User: What surface does this nanobody cover on its target, a 4Fe-4S Wbl-type domain-containing protein from Actinomycetes?

Target: MSTGITSLTEAAYQGDWAPLLAESRKAPGKHWAEEARCTNQDINIFVPLCDGPHEDPEIVKQKLGASLNRPRNLCASCPLAVAARCLVESLRDDDKWGIRAGLLASERSALRTAWQKRVSEEVVQAALRGATGALGKDERDAVIARFAADPSLDPGAVARGLGVTHEYVLKLARRHRQKYRPTSAPQPSTHSADAA

Starting nanobody: QVQLQESGGGLVQAGGSLRLSCAASRSSYKIVRSNWYRQPPGMQRELVATIYSEDDTKYADSVKGRFTISRDRARNTVYLQMNSLKPEDTGVYYCNALIAKGYRGGIKEYWGQGTQVTVSS

The predicted pose of the binder on its target:
Amino acid sequence: MSTGITSLTEAAYQGDWAPLLAESRKAPGKHWAEEARCTNQDINIFVPLCDGPHEDPEIVKQKLGASLNRPRNLCASCPLAVAARCLVESLRDDDKWGIRAGLLASERSALRTAWQKRVSEEVVQAALRGATGALGKDERDAVIARFAADPSLDPGAVARGLGVTHEYVLKLARRHRQKYRPTSAPQPSTHSADAA
Amino acid sequence: QVQLQESGGGLVQAGGSLRLSCAASRSSYKIVRSNWYRQPPGMQRELVATIYSEDDTKYADSVKGRFTISRDRARNTVYLQMNSLKPEDTGVYYCNALIAKGYRGGIKEYWGQGTQVTVSS
Repeated sequence: MSTGITSLTEAAYQGDWAPLLAESRKAPGKHWAEEARCTNQDINIFVPLCDGPHEDPEIVKQKLGASLNRPRNLCASCPLAVAARCLVESLRDDDKWGIRAGLLASERSALRTAWQKRVSEEVVQAALRGATGALGKDERDAVIARFAADPSLDPGAVARGLGVTHEYVLKLARRHRQKYRPTSAPQPSTHSADAA
Repeated sequence: QVQLQESGGGLVQAGGSLRLSCAASRSSYKIVRSNWYRQPPGMQRELVATIYSEDDTKYADSVKGRFTISRDRARNTVYLQMNSLKPEDTGVYYCNALIAKGYRGGIKEYWGQGTQVTVSS
């Protein structure tokens, strides 16, 4: 029995994104999709005629019947990290159409809504400017990531927004940059599927 | 990025014909599914015709037998042939497409800016 993508998705529906995100990081680089089982398949089998972001997924499944087996079986054979990365990339790029990680476009609509609500851009921007307020874990991580990437941001303001000392915010940024420094990266392919 | 460009609209007498075209700006991107919508004056936008990747088509009841959607894959262009036009067909016609960007770059929805069709009685 697989504890695979379904259990990661169920945790995400309930607000726990950490398992899905951690698994997706195991498929690094811009060429992660070259290991996907949909490679060299006709993309159209992943865009069923009756499926879409506004459709009822139970009605779509009834109409598709056995024709859903091929795209679903291909996605089920993906390595778990690749399936997780596929789903996370679709959420980051707000991809509304097509089967991703075995999920219909109609099935992913609720997940996309939950994803969009996990990090408030307004709250993150306010914290970067020093506004105090409640930050969820994903919002705190977003603030740290943006501060680490943008040297024009004021460390004092960011420290106030995070509720930490000036010294500690600098430590968080250093840890973030070290954590995401690539140790080895393949040269990008000109045909790489990059969602962003 | 990707842009859809409609053409072929205009003024025509009832019973006449027009052919609308919708071209995508990037030939390396693949149109997976295309639609034509129309917005009659003072009304909501409504779906007129759909062409799928396998060339299956669907039509609104109001245009069946009069309108034909088709495509030229080499030119990355979708057409709407409109015959036996009626004043009720008057409106702004929009093309819409689901386009795959790159190998696994996701499927995005794009809209054209619209072209006016006016059918006089």

Advisor: It covers a patch of loops and helices, where the target's hydrophobic Ile43, Val47, Leu49 and Trp97 lie alongside its charged Asp95 and Arg100. All three of the nanobody's binding loops, CDR1 to CDR3, take part. Numbering is sequential along each chain, with no antibody scheme. All structures here are modelled, and the binding effects are computed from them rather than measured.

User: Would the nanobody bind better or worse after Gly105Phe?

Advisor: Better, by prediction. The CDR3 glycine only grazes the target's Asp95, whereas phenylalanine rests against target Trp32, Ala33 and Arg100, probably covering surface that glycine leaves bare. The binder also shifts, and its Arg33 trades a hydrogen bond to the backbone of target Leu49 for one to that of Val47. This mutant becomes the best design so far.

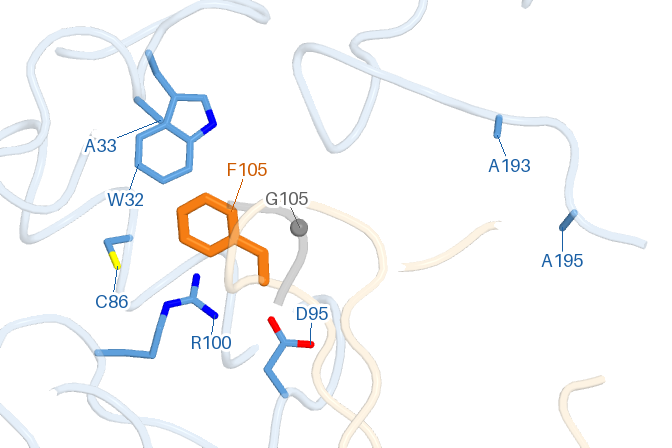
Gly105Phe, with the old residue in gray, the new in orange, and target residues including Trp32, Ala33, Asp95 and Arg100 in blue. These views use one predicted model apiece and draw its polar contacts as dashes; some don't hold up in repeat predictions, and the text doesn't count them.

User: Is the Leu98Trp mutant predicted to be the better binder?

Advisor: No, it is predicted to be far worse. Leu98 in CDR3 lies against the target's Trp97. The much larger tryptophan may not fit there, but the mutant has no reliable modelled placement, so its contacts are unknown. Leucine stays.

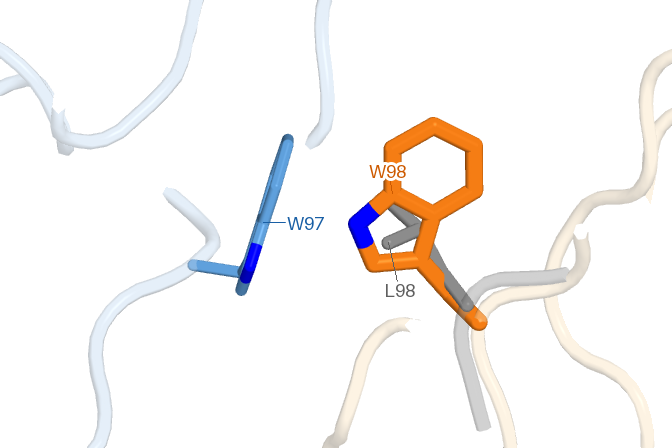
Leu98Trp laid onto the earlier design's pose, beside target Trp97.

User: Rate Tyr52Asn as positive, negative or null for affinity.

Advisor: Positive, most likely. The CDR2 tyrosine touches target Asn44 and hydrogen-bonds to the backbone of Val47, while asparagine sits against target Leu49. The smaller side chain may let the binder settle differently: its Ser53 gains a hydrogen bond to target Asn44, and its Lys108 a salt bridge to target Asp95. Some other CDR3 contacts go, and binder Lys58 approaches the target's like-charged Lys63. Asn52 is carried forward.

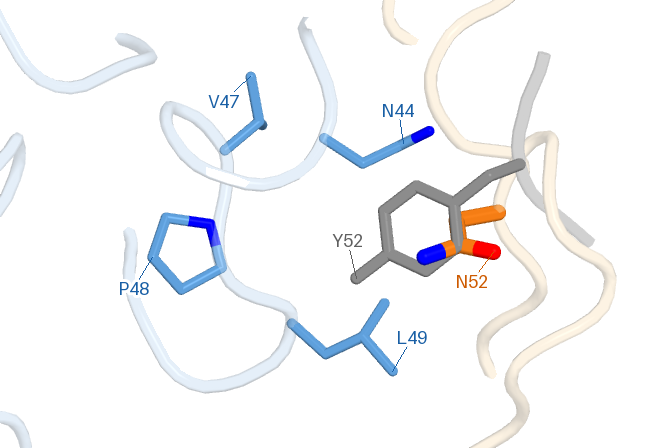
Tyr52Asn with target Asn44, Val47, Pro48 and Leu49.

User: Classify Glu109Asp as affinity-enhancing, affinity-reducing or neutral.

Advisor: Neutral, as computed. Glu109 in CDR3 both leans on target Trp97 and hydrogen-bonds to it. The shorter aspartate keeps the charge and the packing but loses the hydrogen bond here, apparently at little cost. The best design so far is unchanged.

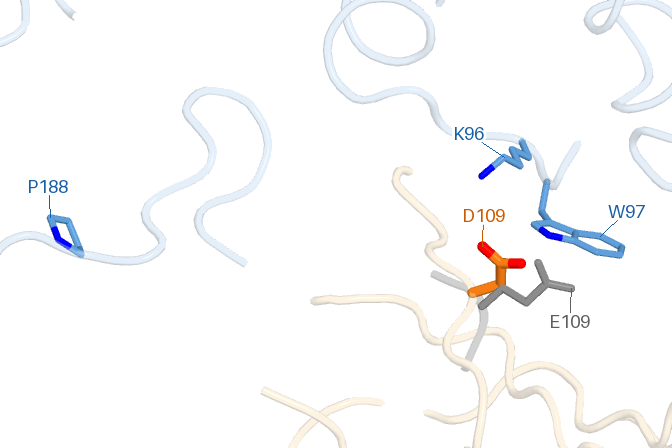
Glu109Asp with target Lys96 and Trp97.

User: How would binding shift if the nanobody took on Val32Phe?

Advisor: It would likely weaken. Val32 in CDR1 nestles against target Ile43 and Val47. Phenylalanine meets the same residues, but the binder moves, which suggests the ring is too bulky for the earlier fit. New contacts from binder Lys58 to target Leu49 and binder Arg104 to target Ile43 do not appear to compensate. Valine stays.

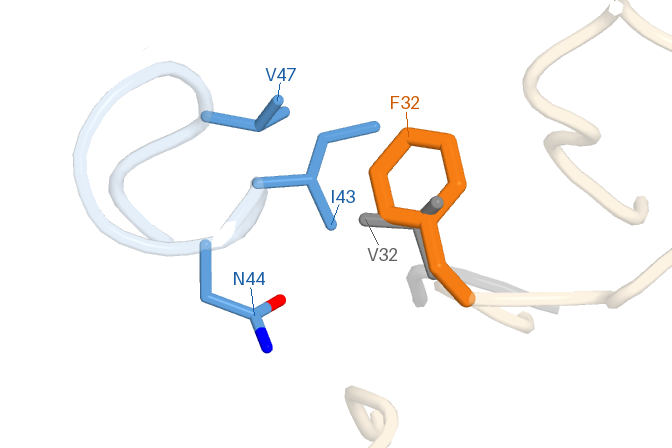
Val32Phe with target Ile43, Asn44 and Val47.

User: Would it bind better or worse with Lys58Tyr and Glu109Asp together?

Advisor: Better, according to the prediction. Lys58 in CDR2 holds a positive charge near the target's Lys63. Tyrosine removes that likely repulsion and lies against target Leu49, Cys50 and Lys63. In the binder's framework, Asp61 now forms a salt bridge with that lysine and Leu47 touches target Cys50, while CDR2's Thr50 hydrogen-bonds to the backbone of target Leu49.

Binder Asp109 keeps both the packing and the hydrogen bond with target Trp97. Since Glu109Asp alone looks neutral, the tyrosine probably supplies the gain. Both mutations enter the best design so far.

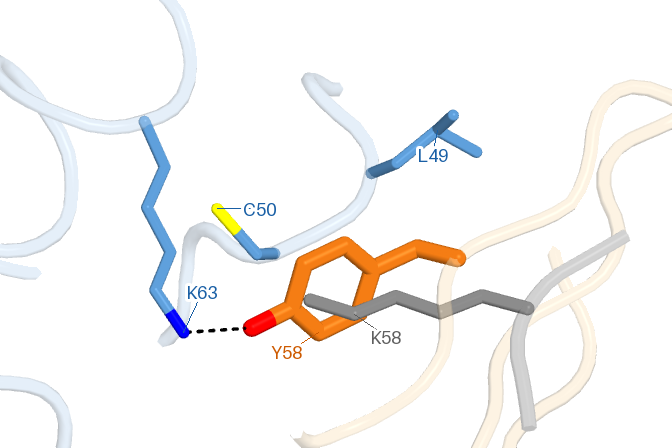
Lys58Tyr with target Leu49, Cys50 and Lys63.

User: Is the Tyr29Pro mutant predicted to bind better?

Advisor: No, it is predicted to be comparable. Neither residue makes a lasting contact with the target from this CDR1 position, which may be why such a different side chain matters little even though the pose changes. Tyrosine is retained.

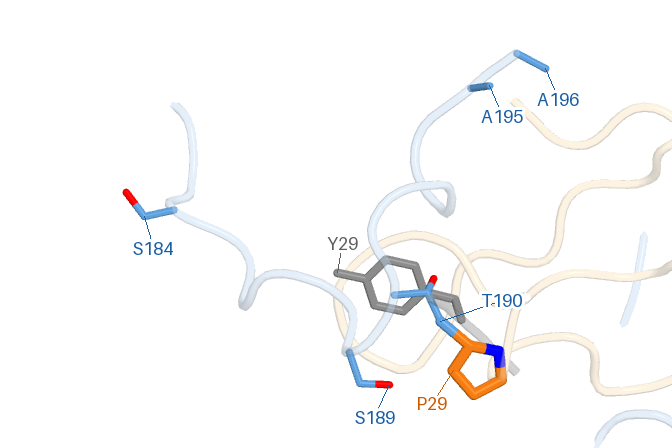
Tyr29Pro with target Ser184, Ser189, Thr190, Ala195 and Ala196.

User: Rate Tyr29Phe plus Tyr58Ser as positive, negative or null for affinity.

Advisor: Negative, most likely. Binder position 29 still has no stable partner. Ser58 keeps the contact with target Leu49 but gives up Cys50 and Lys63, and the binder shifts, losing the interactions that its Leu47, Thr50 and Asp61 gain alongside Tyr58. Losing the ring at 58 is a plausible cause, though neither mutation is tested alone. Both are dropped.

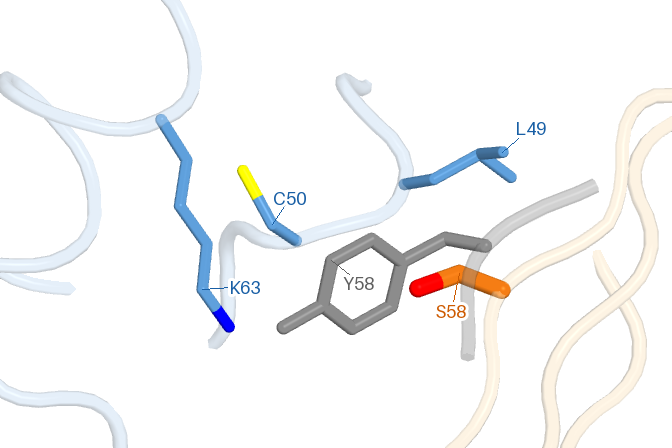
Tyr58Ser with target Leu49, Cys50 and Lys63.

User: Is Ser53Thr with Ile107His affinity-enhancing, affinity-reducing or neutral?

Advisor: Affinity-reducing, as modelled. Threonine preserves the hydrogen bond from CDR2 to target Asn44. In CDR3, Ile107 presses against target Trp97, whereas the more polar histidine only brushes it and the target's Ile43, Val47 and Asp95. The pose changes, and binder Val32 loses its hold on target Ile43 and Val47. Poorer hydrophobic packing could explain the result, but the mutations' effects cannot be separated. Neither is kept.

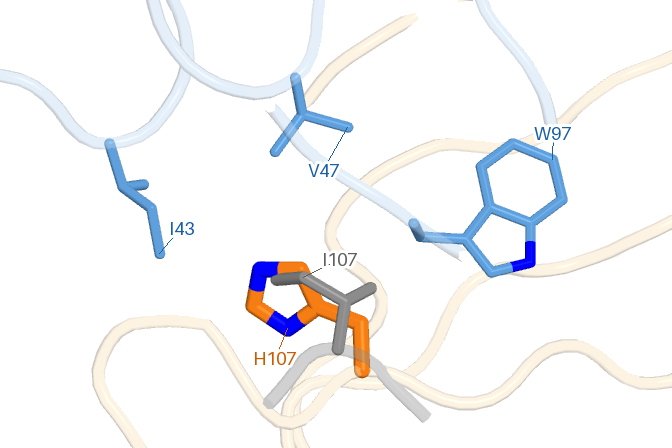
Ile107His with target Ile43, Val47 and Trp97.

User: How would binding shift with Asp56Asn?

Advisor: It would probably not shift. Both side chains rest on target Leu49 from CDR2, and that nonpolar partner presumably has no use for the charge. Binder Glu54 comes near the target's similarly negative Asp42, with no evident net penalty. Aspartate stays.

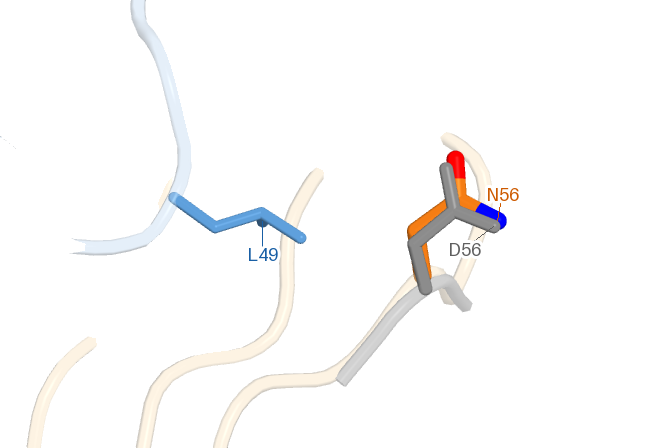
Asp56Asn with target Leu49.

User: Is the Arg104Lys mutant predicted to be the better binder?

Advisor: No, the prediction is about the same. In the best design so far, this CDR3 arginine only skims target Cys38, Thr39 and Ile43. Lysine, in a shifted pose, just reaches target Arg100. The swap conserves the charge at a loosely engaged position, so there seems little to gain or lose. It is not adopted.

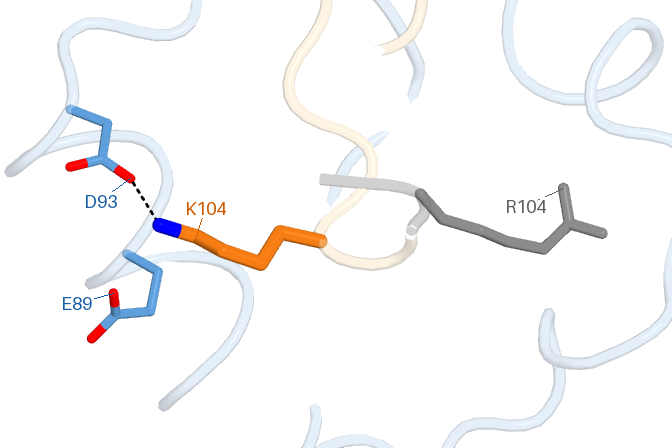
Arg104Lys, with the old binder laid onto the new pose, beside target Glu89 and Asp93.

User: Rate Leu98Met for affinity: positive, negative or null?

Advisor: Negative, most likely. Methionine keeps leucine's contact with target Trp97 and also reaches Val47 as the binder moves, so the contacts alone do not explain the loss. Taken with the tryptophan mutant, it suggests that leucine's compact, branched shape suits this spot. Leucine remains.

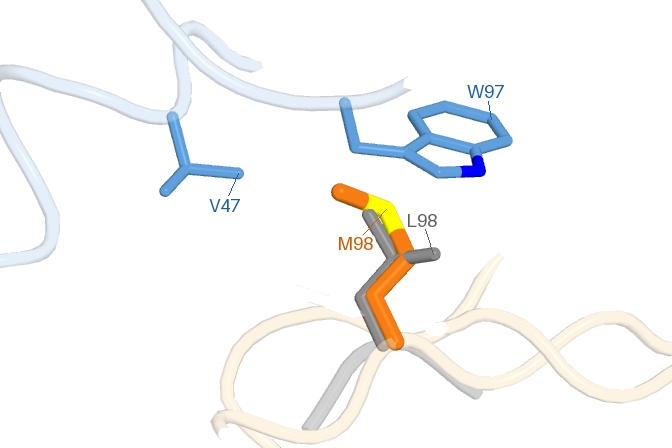
Leu98Met with target Val47 and Trp97.

User: Classify Val32Thr as enhancing, reducing or neutral for affinity.

Advisor: Neutral, by prediction. Threonine stays against target Val47 but lets go of Ile43 as the pose adjusts. It has nearly valine's shape, unlike phenylalanine, so size may matter more here than a wholly nonpolar surface. The best design so far keeps valine.

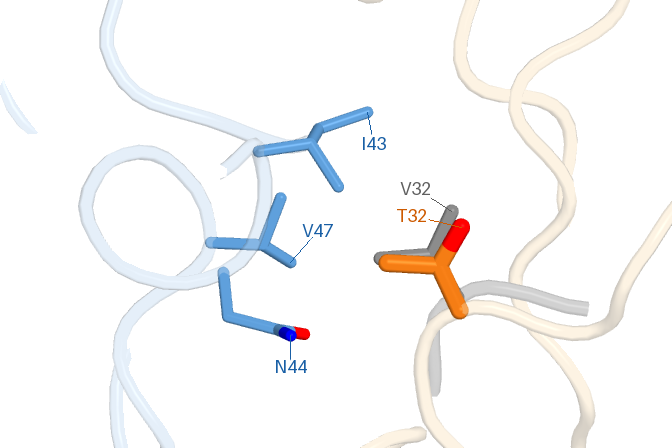
Val32Thr with target Ile43, Asn44 and Val47.

User: How would binding change if the nanobody took on Phe105Trp?

Advisor: It would probably hold steady. Phe105 now lies among target Trp32, Cys38, Cys86 and Arg100. Tryptophan covers much the same patch, exchanging Cys86 for Ala33, while binder Arg104 nears the target's positive Arg100. The larger ring seems to fit without net benefit, and phenylalanine stays.

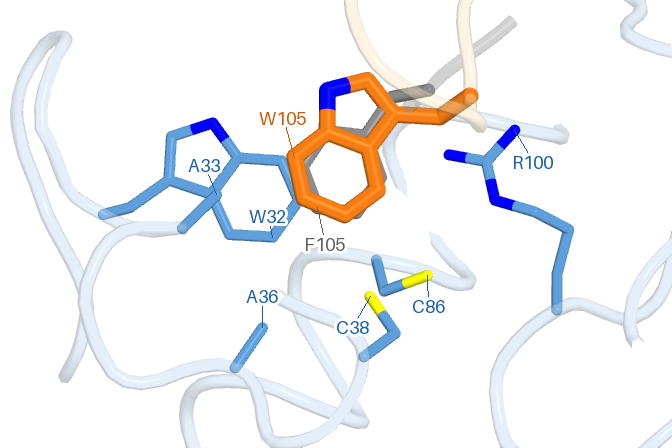
Phe105Trp with target Trp32, Ala33, Cys38, Cys86 and Arg100.

User: Would it bind better or worse after Asp56Tyr?

Advisor: Neither, it is expected to be similar. Tyrosine has only a glancing contact with target Leu49, where aspartate sits closer. Meanwhile binder Ile107 gains contact with target Val47, and binder Lys108 hydrogen-bonds to the backbone of target Asp93. With asparagine also tolerated, position 56 looks permissive. Aspartate is retained.

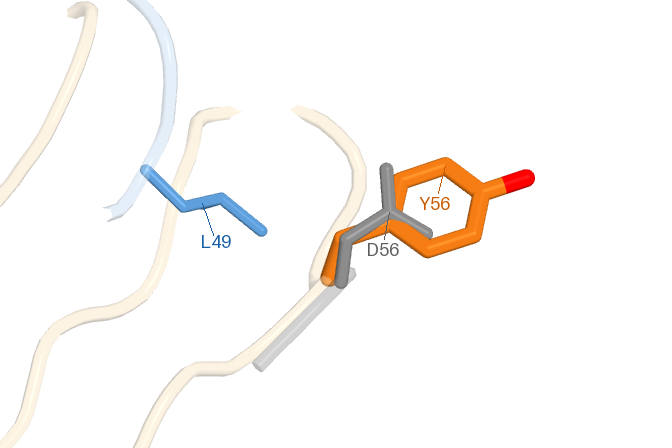
Asp56Tyr with target Leu49.

User: Is the Phe105Ile mutant predicted to bind better?

Advisor: No, it is predicted to be comparable. Isoleucine keeps the contact with target Arg100 but loses Trp32, Cys38 and Cys86, perhaps offset by binder Ile107 reaching target Val47. The series at 105 suggests that a substantial hydrophobic side chain helps but need not be aromatic. Phenylalanine remains.

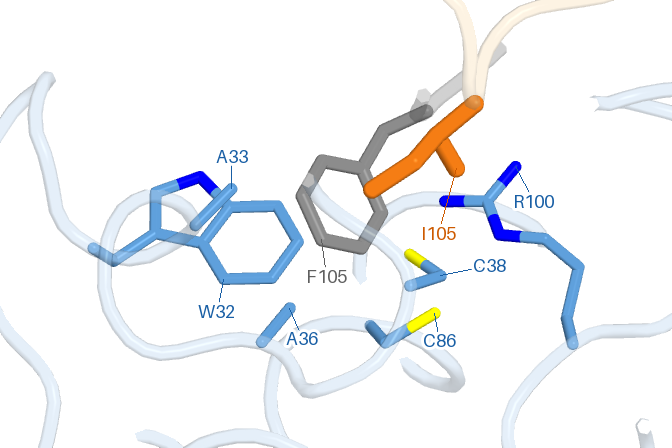
Phe105Ile with target Trp32, Ala33, Cys38, Cys86 and Arg100.

User: Rate Arg33Leu as positive, negative or null for affinity.

Advisor: Negative, most likely. Arg33 in CDR1 lies along target Val47 and Leu49 and hydrogen-bonds to the backbone of Pro48, Leu49 and Asp51. Leucine's side chain cannot donate hydrogen bonds and touches only Val47. The binder shifts, losing its Thr50 hydrogen bond and Asp56 contact with target Leu49, and its Asp61 salt bridge with target Lys63. Arginine appears to anchor this target loop, and it stays.

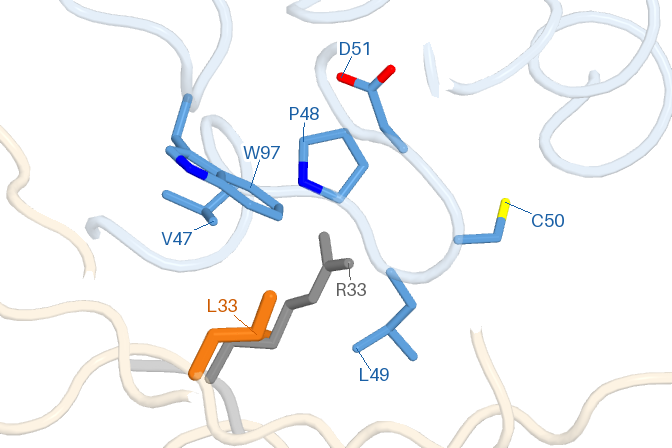
Arg33Leu with target Val47, Pro48, Leu49, Cys50, Asp51 and Trp97.

User: Which design is best overall?

Advisor: The one carrying Tyr52Asn, Lys58Tyr, Gly105Phe and Glu109Asp. It is predicted to bind far better than the starting nanobody, and its interface is modelled with confidence.

Final nanobody: QVQLQESGGGLVQAGGSLRLSCAASRSSYKIVRSNWYRQPPGMQRELVATINSEDDTYYADSVKGRFTISRDRARNTVYLQMNSLKPEDTGVYYCNALIAKGYRFGIKDYWGQGTQVTVSS

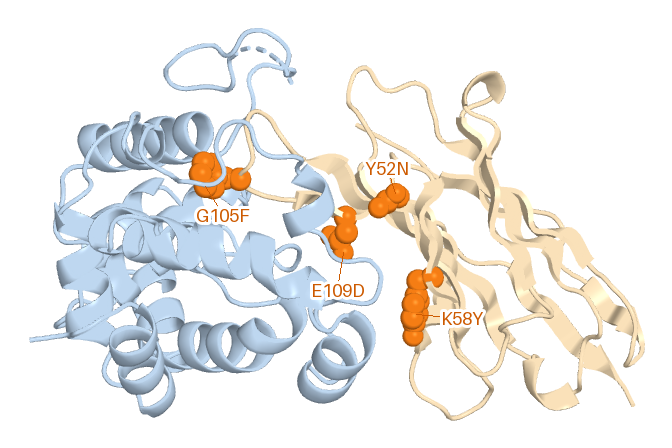
The whole final complex, with the target in pale blue, the binder in pale orange, and side chains that differ from the start as orange spheres.

User: What does this target want from a binder?

Advisor: The predictions favor both packing and backbone hydrogen bonds along the target loop from Val47 to Asp51. The binder's Arg33 supplies both, supported by its Thr50. They also favor asparagine over tyrosine at binder position 52, with Ser53 bonding to target Asn44, and tyrosine at 58, with Asp61 pairing with target Lys63.

Elsewhere they favor hydrophobic contacts of a fitting size: a small, branched residue at binder position 32 against target Val47, the binder's Leu98 and Ile107 against target Trp97, and a sizeable hydrophobic residue at 105 beside target Arg100. Binder positions 29, 56, 104 and 109 tolerate the single mutations tried, with no predicted gain.

They disfavor a bulky ring at binder position 32, tryptophan or methionine at 98, glycine at 105, a positive charge at 58 and leucine in place of Arg33. Serine at 58 and histidine at 107 are also suspect, though each appears only alongside another mutation.